The binder covers a largely helical, hydrophobic surface of a peroxiredoxin from the TACK group of archaea, together with an adjoining loop. The design is an 80-residue minibinder. All structures here are models, and every effect on binding is predicted from them rather than measured.

Target: MSGKMAIVVFSGTIDKLMAVGVLSSAGAALGMEVQIFATFWGLQSLRKDVAANNTRISKEWEEMKQPMLNIMKEKKAPSWLDLIKQAKNVGNVKIHACAMTFDLFGYKKEDLLDIVDDVVGAGEFLEYAKGADIVLFI

Starting binder: DRELREQIEEYDREIEEAQRKIKKLERELRRAEKELEDADDDEKEEYEREIHRIKVQILLYQLRIVFLFMEIFILAAKLA

The predicted pose of the binder on its target:
């Protein structure tokens, strides 16, 4: 199956980032073009000093946070970041950092993981996302 | 409760099996990557396709592990 998936990643909690990881991985495995726009807390999650140690979880799951993290560690489950990296390694997956968020938070490109391909405005991202078969906001 | 624990154990065994298959595929991947280094121009595309195939298989098993983990987590929450 070919096609295009566009994902706006606003959230920075690991439950939602796992959804990004799963969907981008499935898209890559199916031969889809996957365009990801990381903004606000999604972009913060791609910082070198945040990504690997992120334990933020949606409030509705807070009571189950520690059990979930413990089981993930015990079973050596892939992380959200592992899945995104592998999706990029397997398929046509591009990660674009939001320029407005970048400026607002005072980030520099070197603060971000190497998997971040560029820094773009919303207009530029819409050009990459044009004609997407699947459009998600997470 | 006994049925839930038995199902968790079955999912746990499936995770272990998927992990074993990933390890085998990782060895195959390293072997194919070595062969690509020595490949002639005519052979490169064949090895690149094989490497891509192996990477996709690894990714699919990792997705299966994530799904099985979520099933275990849901069942474990019911037992609590």
């Amino acid at each position: 199956m070919s096609g295009k998936m566009a994902i706006v990643v606003f959230s920075g909690t690991i439950d939602k980032l796992m959804a990004v990881g799963v969907l981008s991985s499935a898209g890559a495995a199916l031969g889809m073009e996957v365009q990801i726009f990381a903004t606000f807390w999604g972009l913060q999650s791609l910082r070198k000093d945040v990504a690997a140690n992120n334990t933020r979880i949606s409030k509705e799951w807070e009571e189950m946070k520690q059990p979930m993290l413990n089981i993930m560690k015990e079973k050596k489950a892939p992380s959200w970041l592992d899945l995104i990296k592998q999706a990029k390694n397997v398929g046509n997956v591009k990660i674009h950092a939001c320029a407005m968020t970048f400026d607002l938070f005072g980030y520099k490109k070197e603060d971000l993981l190497d998997i971040v391909d560029d820094v773009v405005g919303a207009g530029e991202f819409l050009e990459y996302a044009k004609g997407a078969d699947i459009v998600l906001f997470i | 409760d006994r049925e839930l624990r038995e199902q968790i154990e079955e999912y746990d065994r499936e995770i272990e099996e998927a992990q074993r298959k990933i390890k085998k595929l990782e060895r195959e991947l390293r072997r194919a990557e070595k062969e690509l280094e020595d490949a002639d121009d005519d052979e490169k595309e064949e090895y690149e396709r094989e490497i891509h195939r192996i990477k996709v298989q690894i990714l699919l098993y990792q997705l299966r592990i994530v799904f099985l983990f979520m099933e275990i987590f849901i069942l474990a929450a019911k037992l609590a």

Binder helix 2 runs from target V90 and S25, past P78, to M68 and M64, while helix 1 reaches target K75. Each variant is compared with the reference, the best design so far, which is initially the starting binder. Substitutions always refer to the binder.

Variant 1, L59Y+L60M, changes adjacent leucines in helix 2. L59 packs against target S25 and V90, and L60 grazes target A29. Predicted binding is greatly reduced. No reliable pose emerges; tyrosine may be too bulky, but this pair cannot separate the two effects.

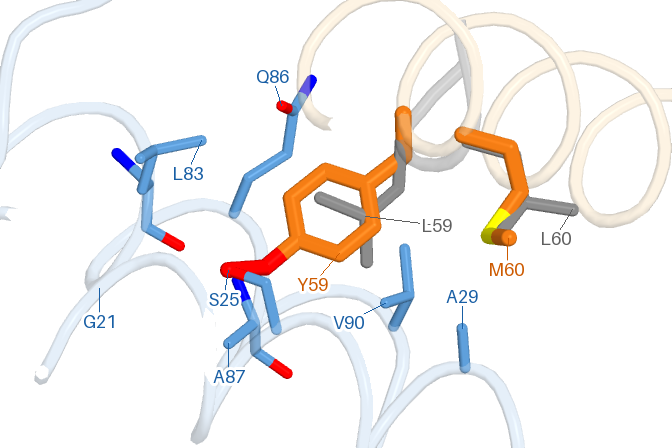
L59Y+L60M near target S25, A29 and V90, with old side chains gray, new ones orange and target residues blue. Dashes in these pictures mark polar contacts in a single prediction; a bond that most other predictions lack is treated as absent in the text.

Variant 2, L59Q+A77T, replaces the same L59 and binder A77, which lies at the edge of target M64. The calculation strongly disfavors it. The binder cannot be placed with confidence, possibly because a polar amide suits the leucine's site poorly.

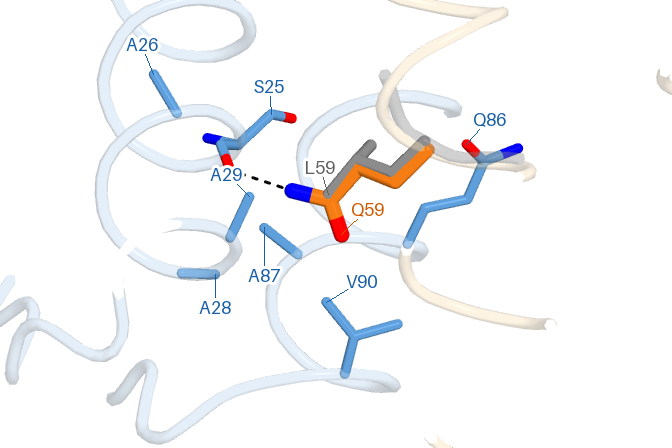
L59Q beside target S25, A29 and V90.

In variant 3, L60R+L63E+I65Q, the original residues lie near target A29 (L60), against target V22, S25 and L83 (L63), and on target P78 (I65). Predicted binding is much weaker. The pose is again uncertain, but burying charged and polar groups against this mostly nonpolar surface would plausibly be costly.

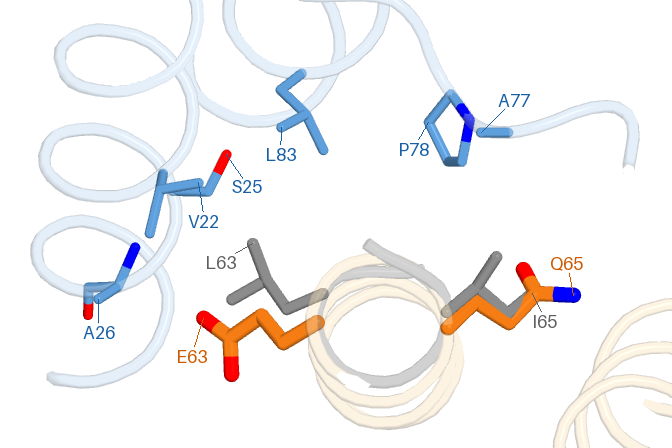
L63E and I65Q, overlaid on the reference pose, near target V22, P78 and L83.

Variant 4, D12S+F69M, involves both helices. D12 forms a salt bridge with target K75, and F69 packs among target M68, I71, M72 and A77. Predicted binding is improved, and this becomes the reference. S12 hydrogen-bonds to K75, while M69 keeps the phenylalanine's partners except M68. Binder I15, I65 and F73 gain packing on target K75, A77 and I71, respectively. Flexible methionine may let the helices settle closer, although neither substitution is tested alone.

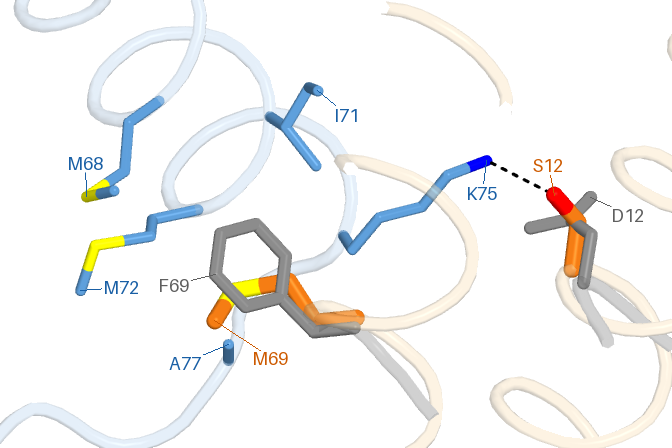
F69M and D12S with target M68, I71, M72, K75 and A77.

Variant 5, I72S, alters a helix 2 residue resting on target I71. It is predicted to destabilize the complex. Serine scarcely reaches I71, suggesting that the hydrophobic contact between the isoleucines is useful.

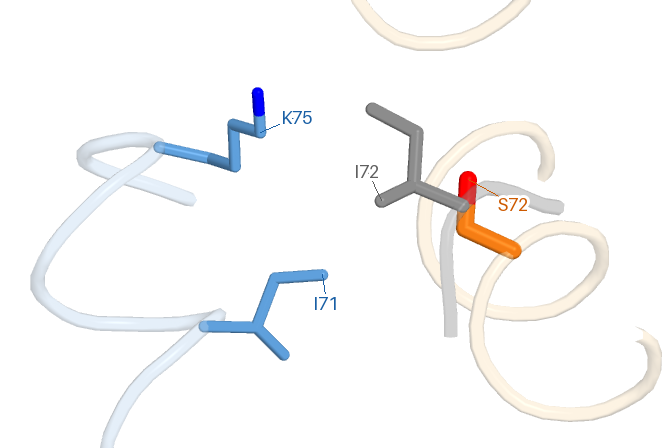
I72S next to target I71 and K75.

Variant 6 is Q19T+H52N. Q19 hydrogen-bonds to the backbone of target K75, and H52 lies against target V90. Predicted binding is sharply reduced. T19 has no persistent contact, and N52 only brushes V90. Binder L59 also leaves V90, although K55 moves onto it and Q62 gains a hydrogen bond to target Q86. The shorter side chains probably lack reach, with the share of each unresolved.

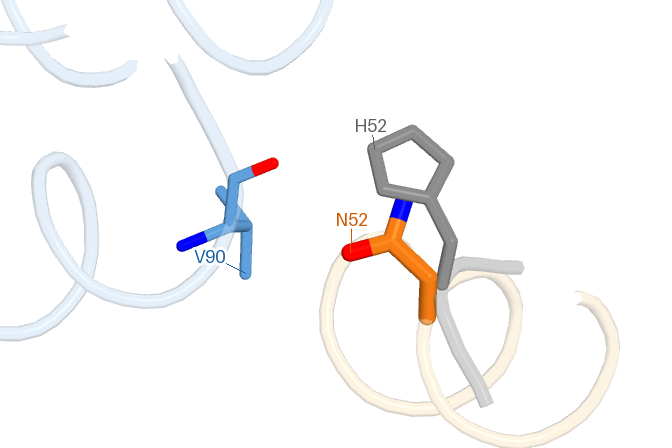
H52N beside target V90.

Variant 7, Q19H, changes only the glutamine bonded to the target K75 backbone. The calculation favors it, and H19 is carried forward. Histidine preserves the hydrogen bond and also packs against target K76. Its ring likely adds contact surface while still supplying a donor.

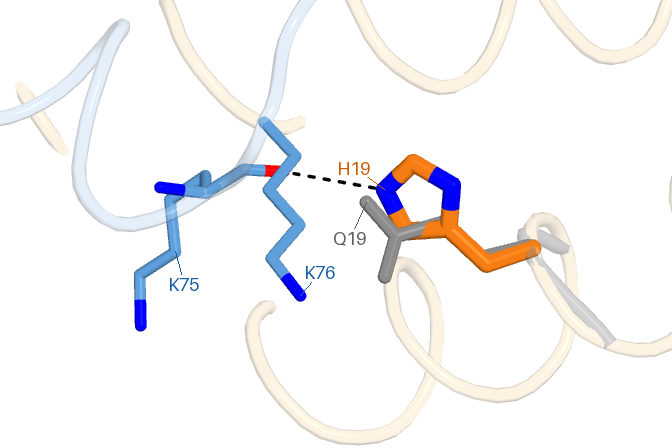
Q19H with target K75 and K76.

Variant 8, R64K, concerns a helix 2 arginine with no lasting target contact. Predicted binding is essentially unchanged, and the reference stays. Lysine keeps the charge and likewise makes no steady contact.

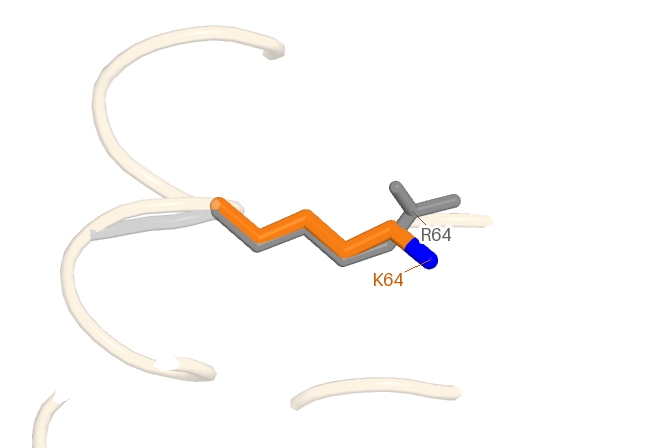
R64K, with no target residue near enough to draw.

Variant 9, L63T, shortens the leucine that sits against target V22, S25, A26 and L83. Predicted binding remains about the same, so the substitution is not kept. Threonine touches S25 and L83 only lightly, and binder K55 shifts from target N89 to V90. The leucine's extensive packing thus appears dispensable.

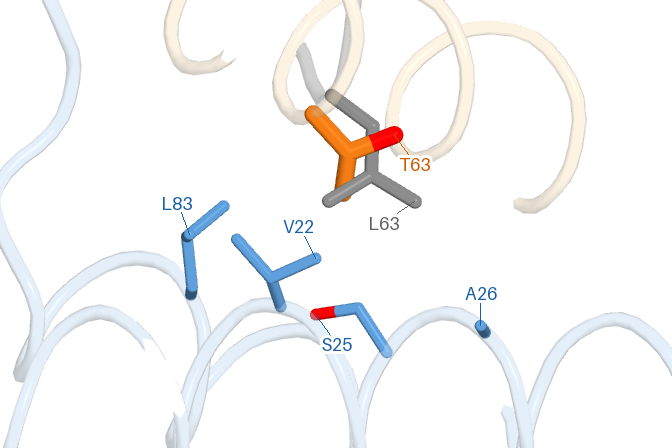
L63T among target V22, S25, A26 and L83.

Variant 10 makes L59Y alone, where leucine contacts target S25 and V90. It is predicted to destabilize the complex substantially. Tyrosine hydrogen-bonds to target S25 and the L83 backbone and packs on S25 and Q86. However, binder H52 loses its bond to the target V90 backbone, and binder V56 and Q62 lose packing on target A29 and P78. The ring seems to displace the helix at a cost its new bonds cannot repay.

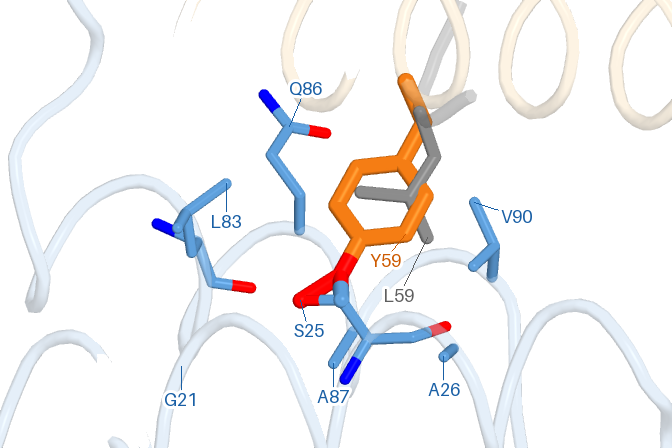
L59Y with target S25, L83, Q86 and V90.

Variant 11 combines S12D+E37A+V66S. S12 hydrogen-bonds to target K75, E37 in helix 1 has no regular partner on the target, and V66 packs on target M18 and P78. Predicted binding is weaker. The K75 salt bridge returns and binder M69 gains contact with K75, but S66 only skims target P78 and L83, and binder F67 leaves target V22. Lost nonpolar packing may contribute, though the reversal at position 12 could also matter.

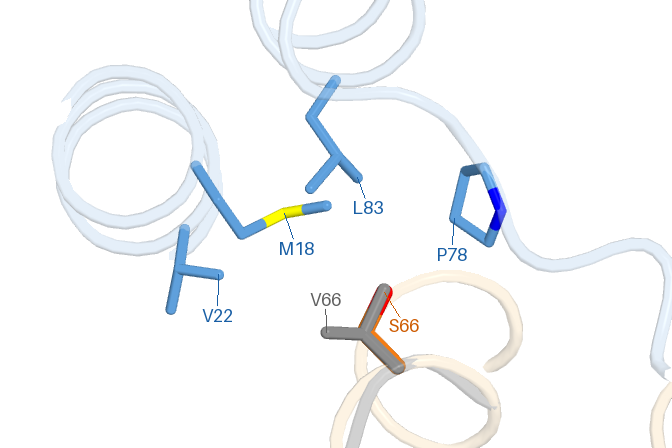
V66S near target M18, V22, P78 and L83.

In variant 12, H19E+K55R, the histidine engages target K75 and K76, while the lysine packs against and hydrogen-bonds to target N89. The pair is strongly disfavored by the calculation. E19 makes only slight contact with the target lysines, and R55 exchanges N89 for a glancing contact with target V90. Binder H52 and V56 also lose interactions with target V90 and A29. Glutamate cannot donate a hydrogen bond to a backbone carbonyl, which may explain part of the loss despite its complementary charge.

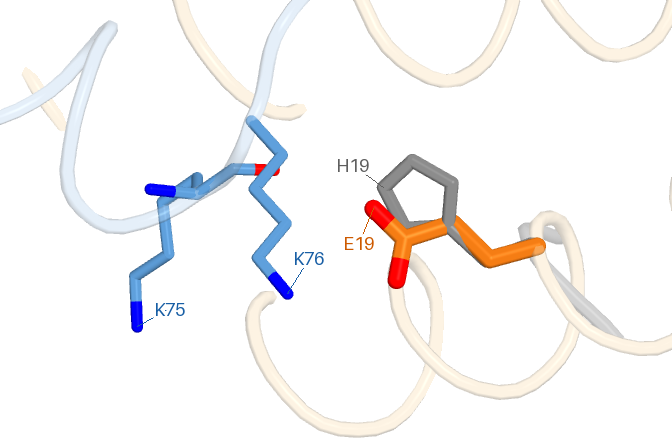
H19E beside target K75 and K76.

Variant 13 is E10R+Q62K. E10 in helix 1 makes no sustained target contact, whereas Q62 packs on target P78 and Q86. Predicted binding is little changed, and neither substitution is retained. R10 stays off the interface, and K62 keeps the packing while adding a salt bridge to target D82. Solvent exposure may limit the value of that bridge, and binder V56 loses contact with target A29.

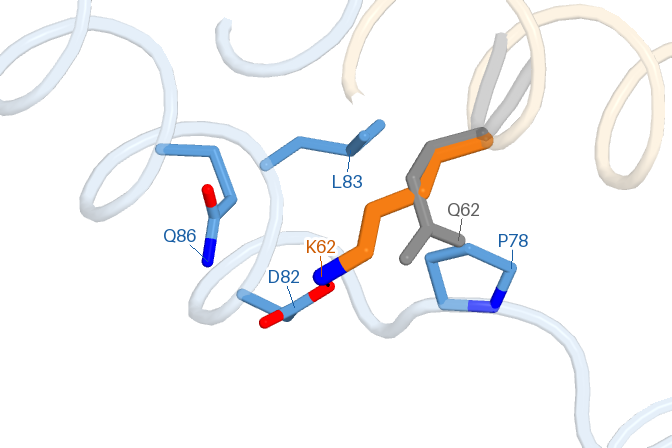
Q62K with target P78, D82, L83 and Q86.

Variant 14, L59K+L63Y, replaces the leucines flanking target S25, which also reach target V90 and V22, respectively. Predicted binding is far weaker. No dependable pose is found; a buried charge at 59, excess bulk at 63, or both could be responsible.

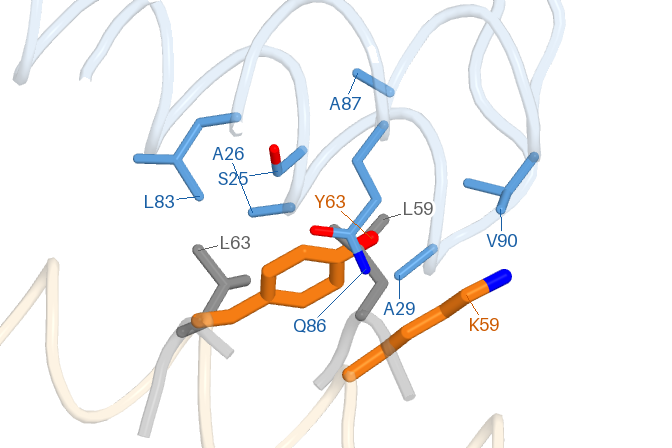
L63Y and L59K near target S25, A26, L83 and V90.

Variant 15, F73I, changes the helix 2 ring that covers target M64, P67, M68 and I71. The calculation shows no clear preference, leaving the reference in place. Isoleucine holds M68 and I71, and binder A77 picks up target M64, while binder M69 loses I71. An aromatic side chain appears unnecessary here.

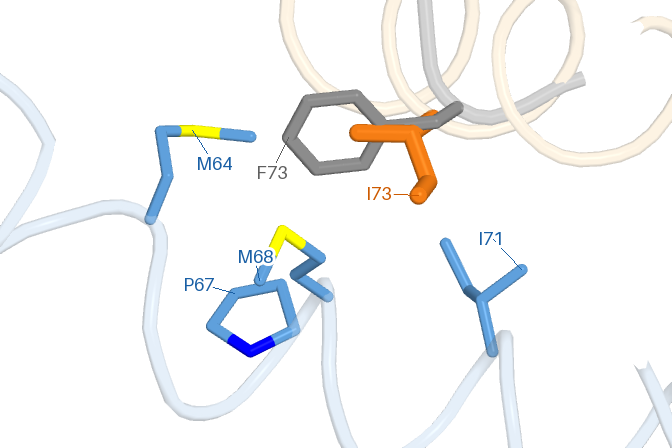
F73I against target M64, P67, M68 and I71.

Variant 16, L63T+F67A+F73V, shrinks three helix 2 residues. L63 contacts target V22, S25, A26 and L83, F67 contacts target V22, and F73 spans target M64 to I71. The combination is predicted to stabilize the complex and becomes the reference. T63 touches the target lightly, A67 has no steady contact, and V73 retains M68 and I71. Binder M70 and A77 gain packing on target M68 and M64, binder K55 moves from target N89 to V90, and L59 leaves V90. Less bulk may let the helix seat differently. L63T was neutral alone, and the other substitutions are not isolated.

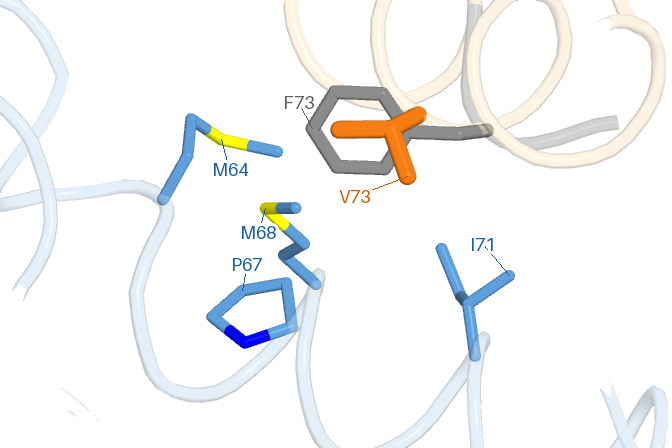
F73V with target M64, P67, M68 and I71.

Variant 17 is Q62S+V66S+A76Y, all in helix 2. Q62 hydrogen-bonds to target Q86, V66 packs on target M18, V22 and P78, and A76 lies just within reach of target M64 and I71. Predicted binding is effectively unchanged, and the reference stands. S62 keeps the Q86 bond, S66 contacts M18 and bonds to the P78 backbone, and Y76 packs on I71. These interactions may offset the lost valine packing, which could explain the difference from variant 11.

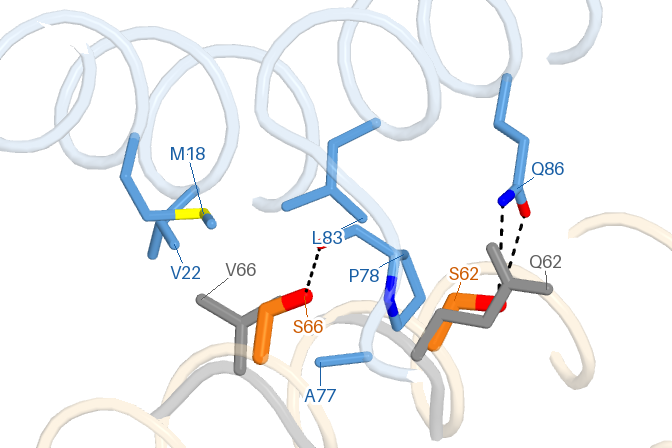
V66S and Q62S near target M18, V22, P78 and Q86.

Variant 18, L59F, replaces a leucine now packed against target S25, Q86 and A87. Predicted binding is greatly reduced. Phenylalanine contacts S25 and A26 instead, and binder L60 loses target A29, although binder H19 gains a bond to the target K76 backbone and K55 regains N89. Together with L59Y, this suggests that the site accommodates aromatic rings poorly, with or without a hydroxyl.

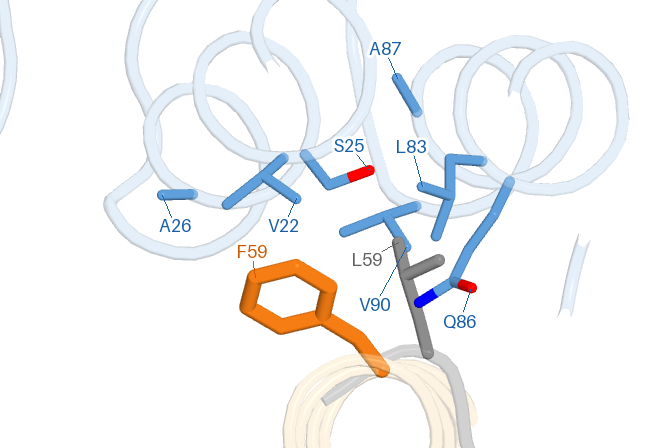
L59F among target S25, A26, Q86 and A87.

The best design overall is variant 16, which carries D12S+Q19H+L63T+F67A+F69M+F73V. Its interface is confidently modelled, and its predicted binding is much stronger than that of the starting binder.

Final binder: DRELREQIEEYSREIEEAHRKIKKLERELRRAEKELEDADDDEKEEYEREIHRIKVQILLYQTRIVALMMEIVILAAKLA

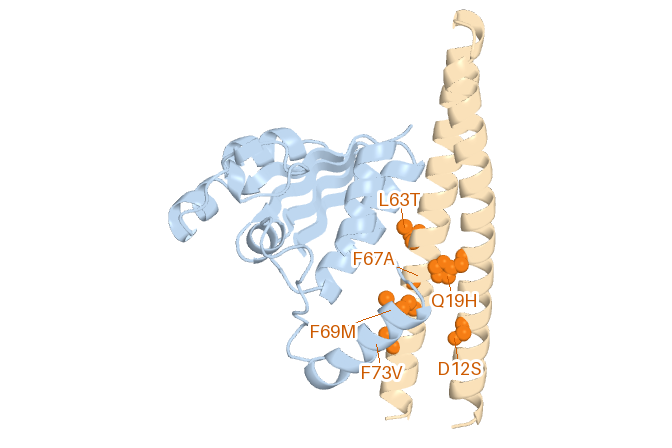
The final complex, with the target pale blue, the binder pale orange and side chains that differ from the start as orange spheres.

The predictions favor a binder that lays moderately sized aliphatic side chains along helix 2. Leucine is preferred at binder position 59, against target S25, Q86 and A87, and every variant replacing it is strongly disfavored. Binder I65, V66 and M69 cover the target's A77–P78 loop and its surroundings, while M70, I72 and V73 meet target M68 and I71. On helix 1, the calculation favors histidine at 19, bonded to the target K75 backbone and packed on K76, with S12 and I15 also engaging K75. Small residues are accommodated at binder positions 63 and 67, and position 62 tolerates varied polar side chains. The predictions argue against aromatic rings at 59, serine at 72 and, less certainly, charges on the buried face or residues at 19 that lose the backbone bond. No variant that adds a salt bridge improves predicted binding, so a close fit appears to matter more than charge pairing on this surface.